The surface this nanobody covers is a largely hydrophobic stretch of strands, flanked by a helix and a polar loop. It belongs to the target, a MYM-type domain-containing protein from Acidobacteriota.

Target sequence: MDAGPSNLANPFYRCAGPNCGVQKGSTDRWWLMWTSFGEYNRPLLYLCAWDEEIAQKEGTLHLCGERCAQRLQSQFMGNVRESQFKRTGA

Starting nanobody: EVQLVESGGGVVQPGRSLRLSCAASGFILLRYFMHWVRQAPGKGLEWIGNIGSYFDPYYNPSLKSLVTISRDDSTNTLYLQMNSLRAEDTAIYYCARAKNAGGNYLYWGKGTLVTVSS

Structure prediction before any mutation:
Amino acid sequence: MDAGPSNLANPFYRCAGPNCGVQKGSTDRWWLMWTSFGEYNRPLLYLCAWDEEIAQKEGTLHLCGERCAQRLQSQFMGNVRESQFKRTGA
Amino acid sequence: EVQLVESGGGVVQPGRSLRLSCAASGFILLRYFMHWVRQAPGKGLEWIGNIGSYFDPYYNPSLKSLVTISRDDSTNTLYLQMNSLRAEDTAIYYCARAKNAGGNYLYWGKGTLVTVSS
Repeated sequence: MDAGPSNLANPFYRCAGPNCGVQKGSTDRWWLMWTSFGEYNRPLLYLCAWDEEIAQKEGTLHLCGERCAQRLQSQFMGNVRESQFKRTGA
Repeated sequence: EVQLVESGGGVVQPGRSLRLSCAASGFILLRYFMHWVRQAPGKGLEWIGNIGSYFDPYYNPSLKSLVTISRDDSTNTLYLQMNSLRAEDTAIYYCARAKNAGGNYLYWGKGTLVTVSS
């Protein structure tokens, strides 16, 4: 697996799923995920179907399928919860 | 202004461990994909791993058992822990802010030299 530099003129996408890294083919139907921060600096997770313009934006994760998306969603939810327990416990 | 400053490099004996730091200013580390990359003398860049907002770190499979990436949000500092160092780990180590988890490095630090020598 290689997360080396991307080619801006000819984008090269690999799945960001844990232990995946498969390369996207031109006809593959993939998913996009990214984070943002809402009111009160609340972390938000977005998921949508593939769109080439969105795929090229900073912070976007490229996902080959539902399983990989679910694995990242689980990480996000768990890490957000851990962050909240640390704040309230302190 | 975005700045990244690596530190913690030096000469270490084979088999020892070393922790590198990357102090970030001008942006909040938590909000971006951050990578560690290294360049051995006379070689190309080698990706070590990344960490993104509220996601677990992800690693180059050939290095996964030897490295750990972490982040301290209160000090806005990225870390690379390296264990069981070998002569082949001699390199300049860089932290970088990337467009995404796949790379496209937008900002780089100056690097910190690690030399593994008996």

All structures and outcomes here are computed rather than measured, with each effect reflecting how a model rates the predicted interface. Each trial mutates the parent, the best design so far. Numbering is sequential along each chain, not by an antibody scheme.

## Trial 1: Tyr54Gly

In CDR2, Tyr54 rests against target Phe37, Pro43, Phe76, Asn79 and Val80, and its backbone hydrogen-bonds to Asn79. What does Tyr54Gly do?

Prediction: The mutant ranks far worse and cannot be placed confidently on the target. Removing the ring probably empties a hydrophobic patch, and glycine may also loosen the loop.

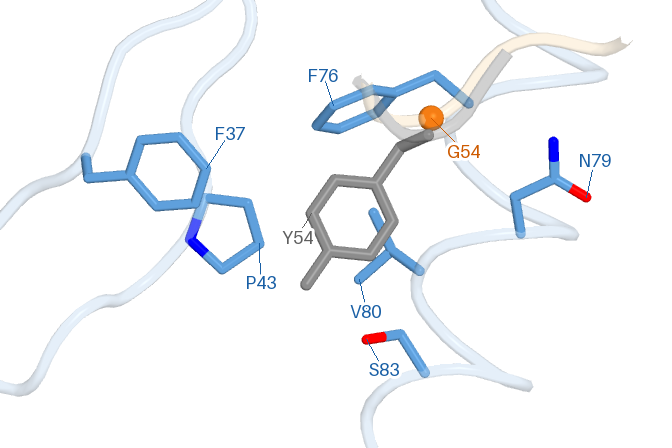
Tyr54Gly near target Phe37, Pro43 and Phe76, with the old side chain gray, the new orange and target residues blue. The close-ups each come from a single predicted structure, whose polar contacts are dashed; the description keeps to bonds found in a majority of the models.

## Trial 2: Tyr54Ala

Tyr54Ala offers the same hydrophobic patch a methyl group in place of the ring. How does it fare?

Prediction: It is predicted to bind worse than the parent, and its placement is uncertain. A methyl seems too small to span the surface that tyrosine covers.

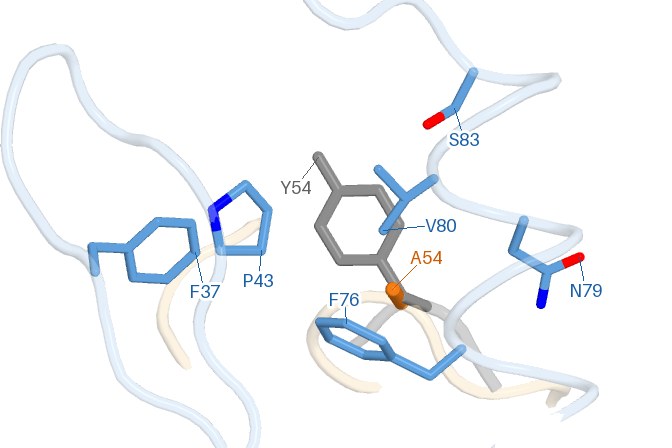
Tyr54Ala beside target Phe37, Phe76 and Val80.

## Trial 3: Lys99Tyr

Lys99 in CDR3 lies along target Gln56, Lys57 and Glu58, hydrogen-bonding to the backbones of Gln56 and Gly59. What follows from Lys99Tyr?

Prediction: The ranking barely moves, and lysine stays. Tyr99 makes a backbone-to-backbone bond with target Glu58, while binder Asn100 meets target Gln56, perhaps offsetting the lost contacts.

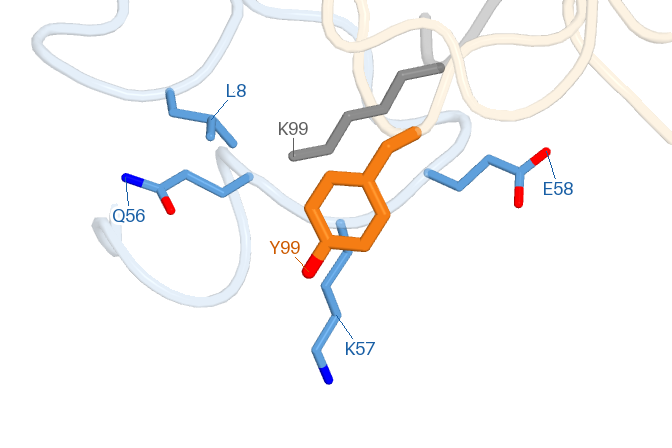
Lys99Tyr with target Gln56, Lys57 and Glu58.

## Trial 4: Gly52Tyr

Gly52 in CDR2 has no lasting contact with the target. What happens with Gly52Tyr?

Prediction: The mutation is predicted to boost binding greatly and joins the parent. Tyr52 lies against target Gly59 and Leu61, hydrogen-bonding to the Thr35 side chain and the Thr35 and Gly59 backbones. Binder Phe33 and Leu106 gain contacts with target Thr60 and Glu58, respectively. The benefit could come from these contacts or simply from replacing a flexible glycine.

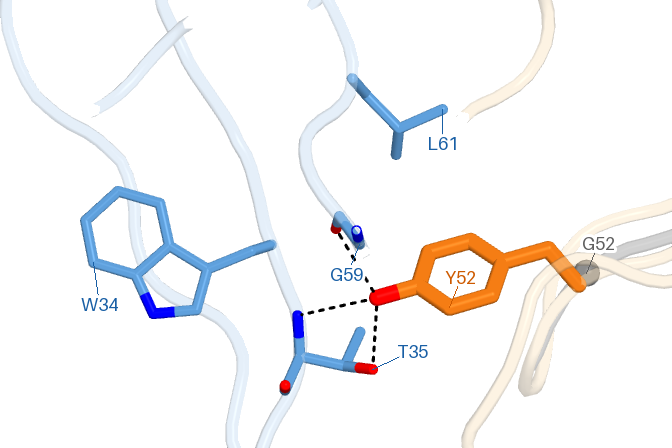
Gly52Tyr among target Thr35, Gly59 and Leu61.

## Trial 5: Asp56Pro

Asp56 in CDR2 hydrogen-bonds to Gln75 and Asn79 on the target helix, engaging Gln75 through its backbone too. How does Asp56Pro compare?

Prediction: It ranks far worse and is dropped. Pro56 touches target Gln75 without hydrogen bonds, and binder Tyr52 and Ser53 lose bonds to target Thr35. Proline lacks both an amide hydrogen and a polar side chain, and probably distorts the loop as well.

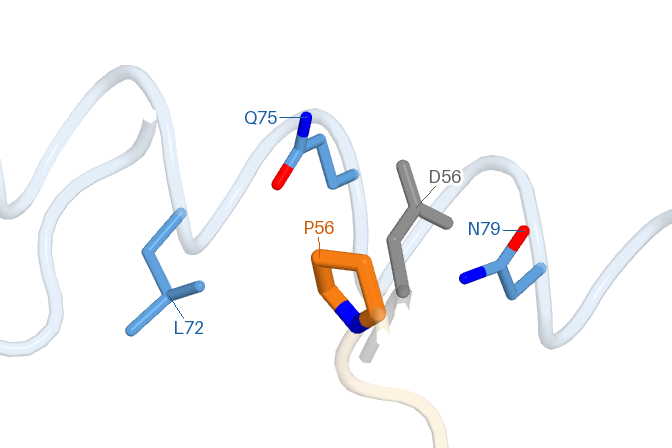
Asp56Pro beside target Leu72, Gln75 and Asn79.

## Trial 6: Tyr32His

Tyr32 in CDR1 leans on target Glu58. What is the effect of Tyr32His?

Prediction: Expected binding is about the same, so tyrosine remains. His32 hydrogen-bonds to target Glu58, apparently an even trade for the packing.

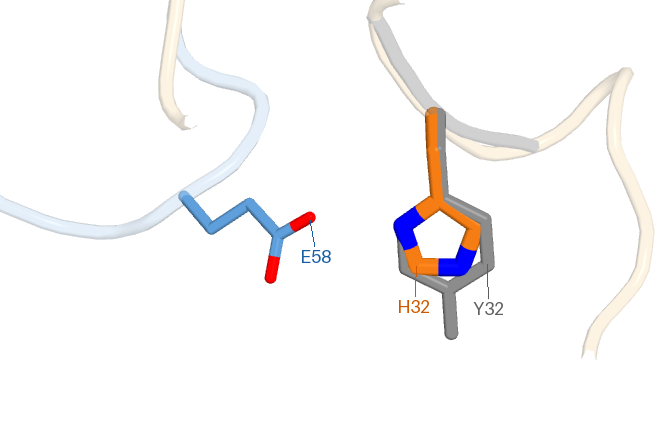
Tyr32His next to target Glu58.

## Trial 7: Gly102Glu

Gly102 in CDR3 makes no consistent target contact. How does Gly102Glu rank?

Prediction: It ranks better and becomes the parent. Glu102 settles against target Tyr13 and hydrogen-bonds to His62 and the Arg14 backbone. A side chain here probably extends the interface, though its charge need not be the reason.

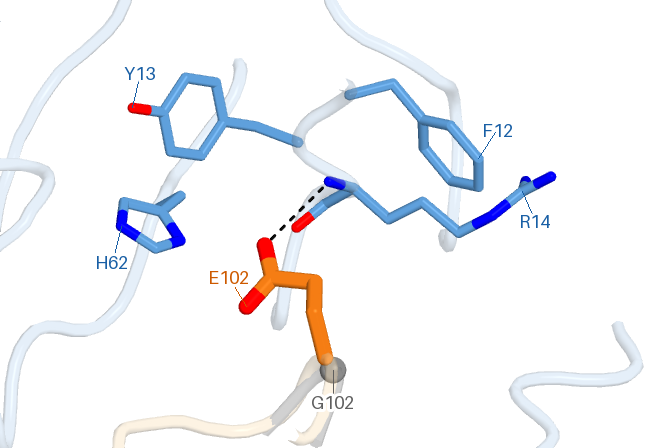
Gly102Glu with target Tyr13, Arg14 and His62.

## Trial 8: Tyr32His

With Glu102 in the parent, binder Tyr32 still rests on target Glu58. What does Tyr32His do in this setting?

Prediction: The ranking is essentially unchanged, as is the parent. His32 bonds to target Glu58 and binder Glu102 adds packing against target His62, with no evident net benefit.

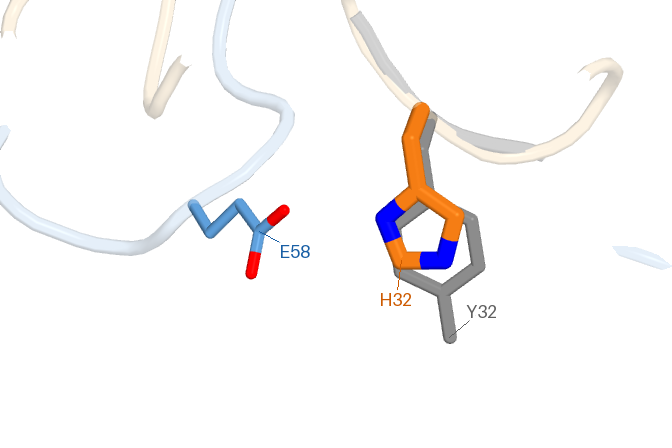
Tyr32His and target Glu58.

## Trial 9: Tyr52Thr

Binder Tyr52 bonds to target Thr35 and Gly59 and covers Leu61. What comes of Tyr52Thr?

Prediction: It is predicted to bind about as well, and Tyr52 is retained. Yet Thr52 holds no steady contact with the target. This suggests that the earlier gain owes more to replacing glycine, perhaps steadying CDR2, than to tyrosine's own contacts.

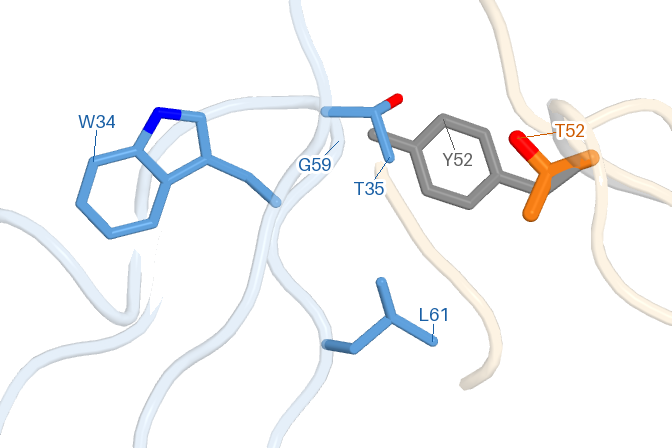
Tyr52Thr near target Thr35, Gly59 and Leu61.

## Trial 10: Lys99Val

Binder Lys99 stretches along target Gln56 to Glu58 and pairs its backbone with Gly59. How does Lys99Val fare?

Prediction: It ranks level with the parent and is not adopted. Val99 keeps the contact with target Glu58 and the backbone bond to Gly59, so lysine's length and charge appear dispensable.

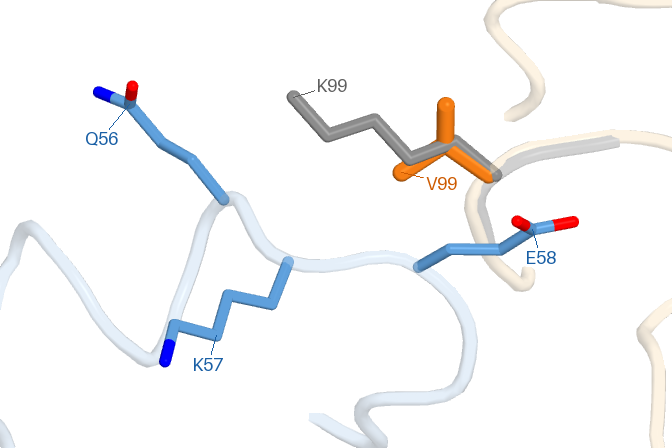
Lys99Val alongside target Gln56, Lys57 and Glu58.

## Trial 11: Asn104His

Asn104 in CDR3 bonds to target Ser6 in the starting design but has no stable partner in the parent. What does Asn104His do?

Prediction: Modelled binding hardly changes, and asparagine stays. His104 only grazes target Leu8, consistent with a peripheral position.

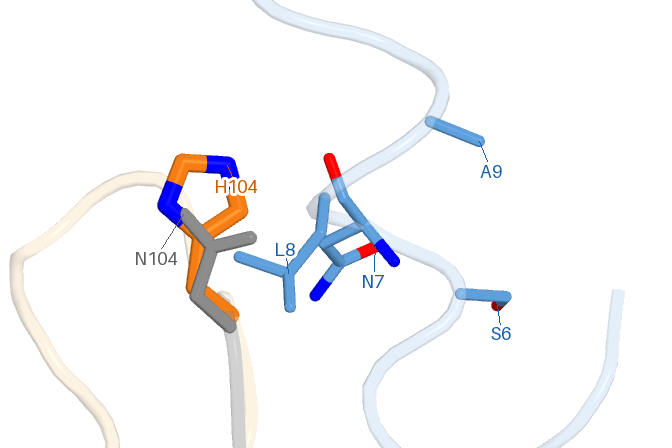
Asn104His near target Ser6 and Leu8.

## Trial 12: Tyr58Gln

Tyr58 in CDR2 just brushes target Gly17 in the parent. What results from Tyr58Gln?

Prediction: This design is predicted to bind better and is carried forward. Gln58 hydrogen-bonds to the backbone of target Ala16, and framework Lys64 regains its starting bond to target Asn19. A slimmer polar side chain may suit this target loop better than a ring.

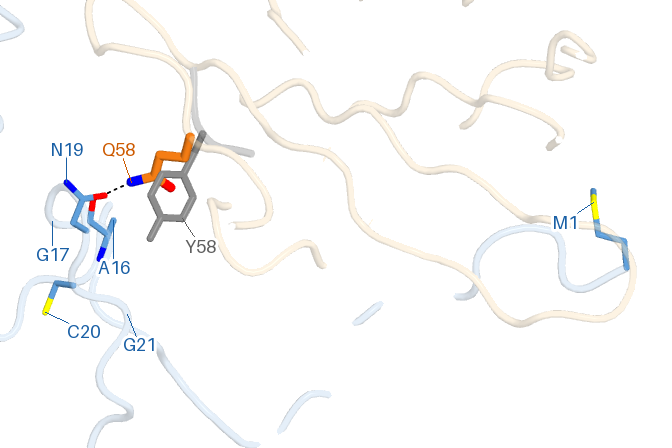
Tyr58Gln beside target Ala16, Gly17 and Asn19.

## Trial 13: Asp56Asn

Binder Asp56 hydrogen-bonds to target Gln75 and Asn79. How does Asp56Asn compare?

Prediction: The two rank about equally, and aspartate is kept. Asn56 bonds to the same partners, while binder Phe33 picks up target Thr60. Hydrogen bonding seems to matter more here than charge.

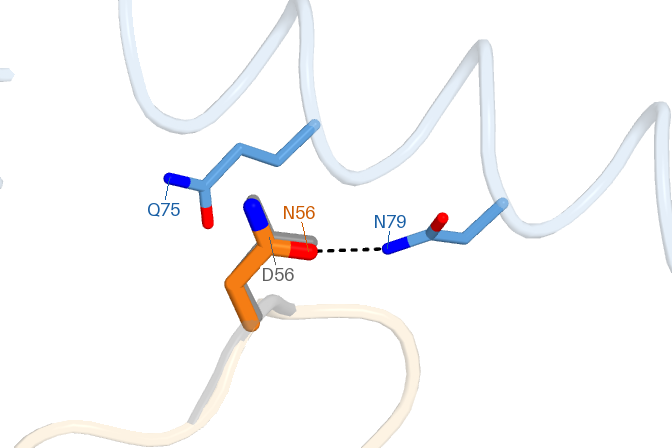
Asp56Asn with target Gln75 and Asn79.

## Trial 14: Tyr105Phe

Tyr105 in CDR3 skims target Pro5 and Ser6. What happens when Tyr105Phe removes its hydroxyl?

Prediction: The ranking holds steady and the parent stands. Phe105 makes only glancing contact with target Leu8, so the hydroxyl probably contributes little.

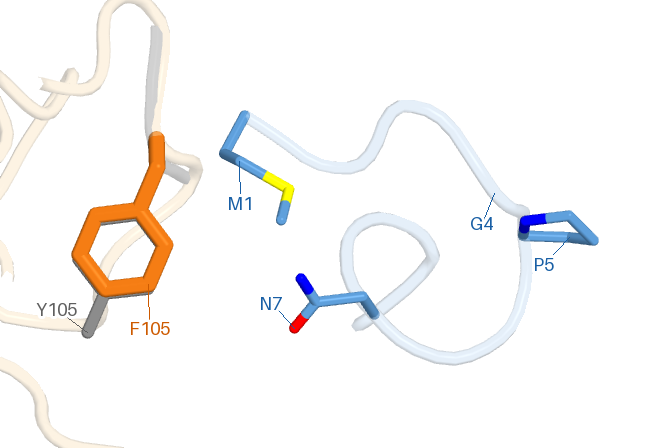
Tyr105Phe near target Gly4, Pro5 and Asn7.

## Trial 15: Ser53Asp

Ser53 in CDR2 sits against target Thr35 and hydrogen-bonds to it. What is the effect of Ser53Asp?

Prediction: The mutation is predicted to diminish binding and is discarded. Asp53 keeps those contacts, but binder Tyr52 loses its bond to the target Thr35 backbone, and binder Tyr54 and Leu106 part from target Phe37 and Glu58, respectively. The larger, charged group may unsettle its neighbors.

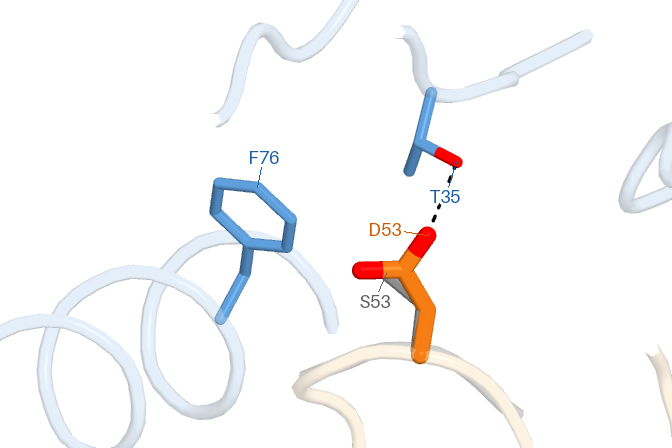
Ser53Asp with target Thr35 and Phe76.

## Trial 16: Asn100Pro

Asn100 in CDR3 rests against target His62. How does Asn100Pro fare?

Prediction: It is predicted to bind far worse, so asparagine remains. Pro100 touches target Glu58 and His62, but the nanobody shifts. Binder Lys99 loses its hold on target Gln56, and binder Lys64 its bond to target Asn19. Proline's restricted backbone probably reshapes CDR3.

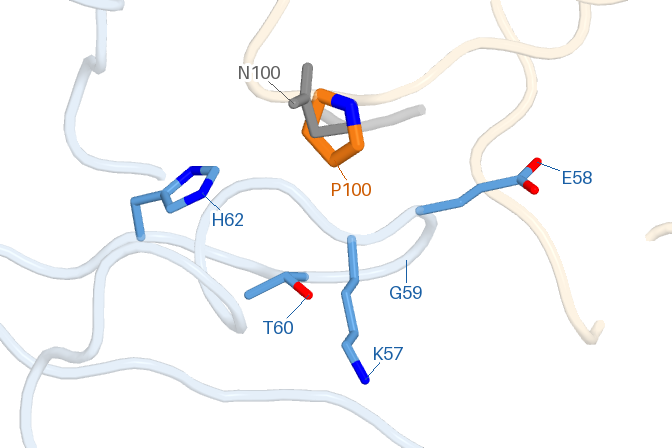
Asn100Pro among target Glu58, Gly59 and His62.

## Trial 17: Asp56Pro

The parent now carries Gln58 and Glu102, and its Asp56 still bonds to target Gln75 and Asn79. What does Asp56Pro do here?

Prediction: It ranks worse and is not kept. Pro56 meets target Leu72 and Gln75 without hydrogen bonding. Binder Ser53 loses contact with target Thr35, and binder Tyr52 its bond to that residue's backbone, again suggesting a distorted CDR2.

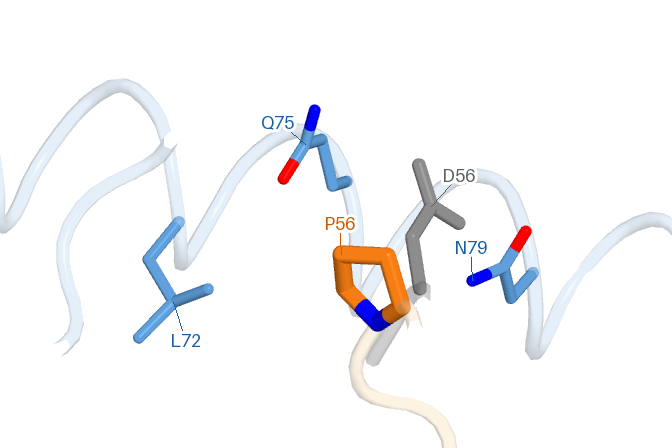
Asp56Pro near target Leu72, Gln75 and Asn79.

## Trial 18: Glu102Leu

Binder Glu102 lies against target Tyr13 and Arg14, bonding to His62 and the Arg14 backbone. What follows from Glu102Leu?

Prediction: It ranks much the same, and glutamate stays. Leu102 preserves the packing without the hydrogen bonds, while binder Lys99 gains a bond to target Gln56. Covering this surface may be what matters most.

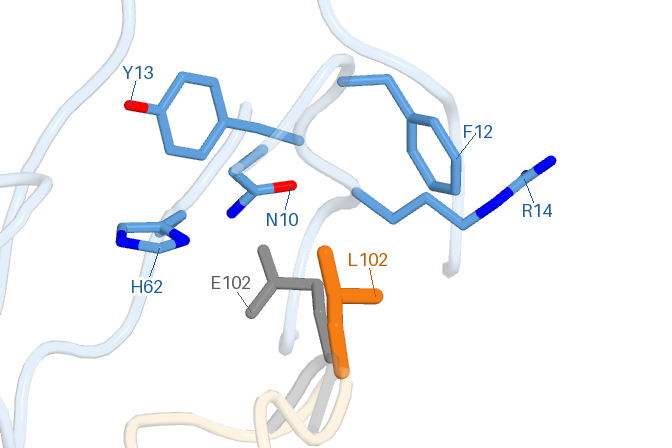
Glu102Leu beside target Tyr13, Arg14 and His62.

## The best design and what the target favors

The best design is Gly52Tyr+Tyr58Gln+Gly102Glu. It ranks far better than the start, and its interface is predicted with confidence.

Final nanobody: EVQLVESGGGVVQPGRSLRLSCAASGFILLRYFMHWVRQAPGKGLEWIGNIYSYFDPQYNPSLKSLVTISRDDSTNTLYLQMNSLRAEDTAIYYCARAKNAEGNYLYWGKGTLVTVSS

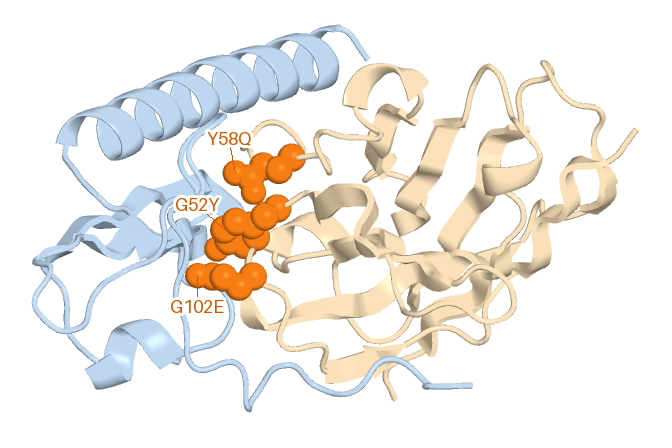
The final complex, with the target pale blue, the binder pale orange and the side chains that differ from the start as orange spheres.

The predictions favor an interface built around CDR2. A large ring at binder position 54 covers the target patch around Phe37 and Phe76. Beside it, binder Phe55 sits among target Met33, Leu45, Leu61 and Leu72, though no trial tests it. The favored CDR2 also has tyrosine or threonine at 52, serine at 53, a hydrogen-bonding aspartate or asparagine at 56, and glutamine at 58.

In CDR3, the predictions favor a side chain at 102 that reaches target Tyr13 and Arg14, whether glutamate or leucine. Binder positions 32, 99, 104 and 105 tolerate the mutations tried, without gain. The models argue against glycine or alanine at 54, glycine at 52 or 102, aspartate at 53, and proline at 56 or 100.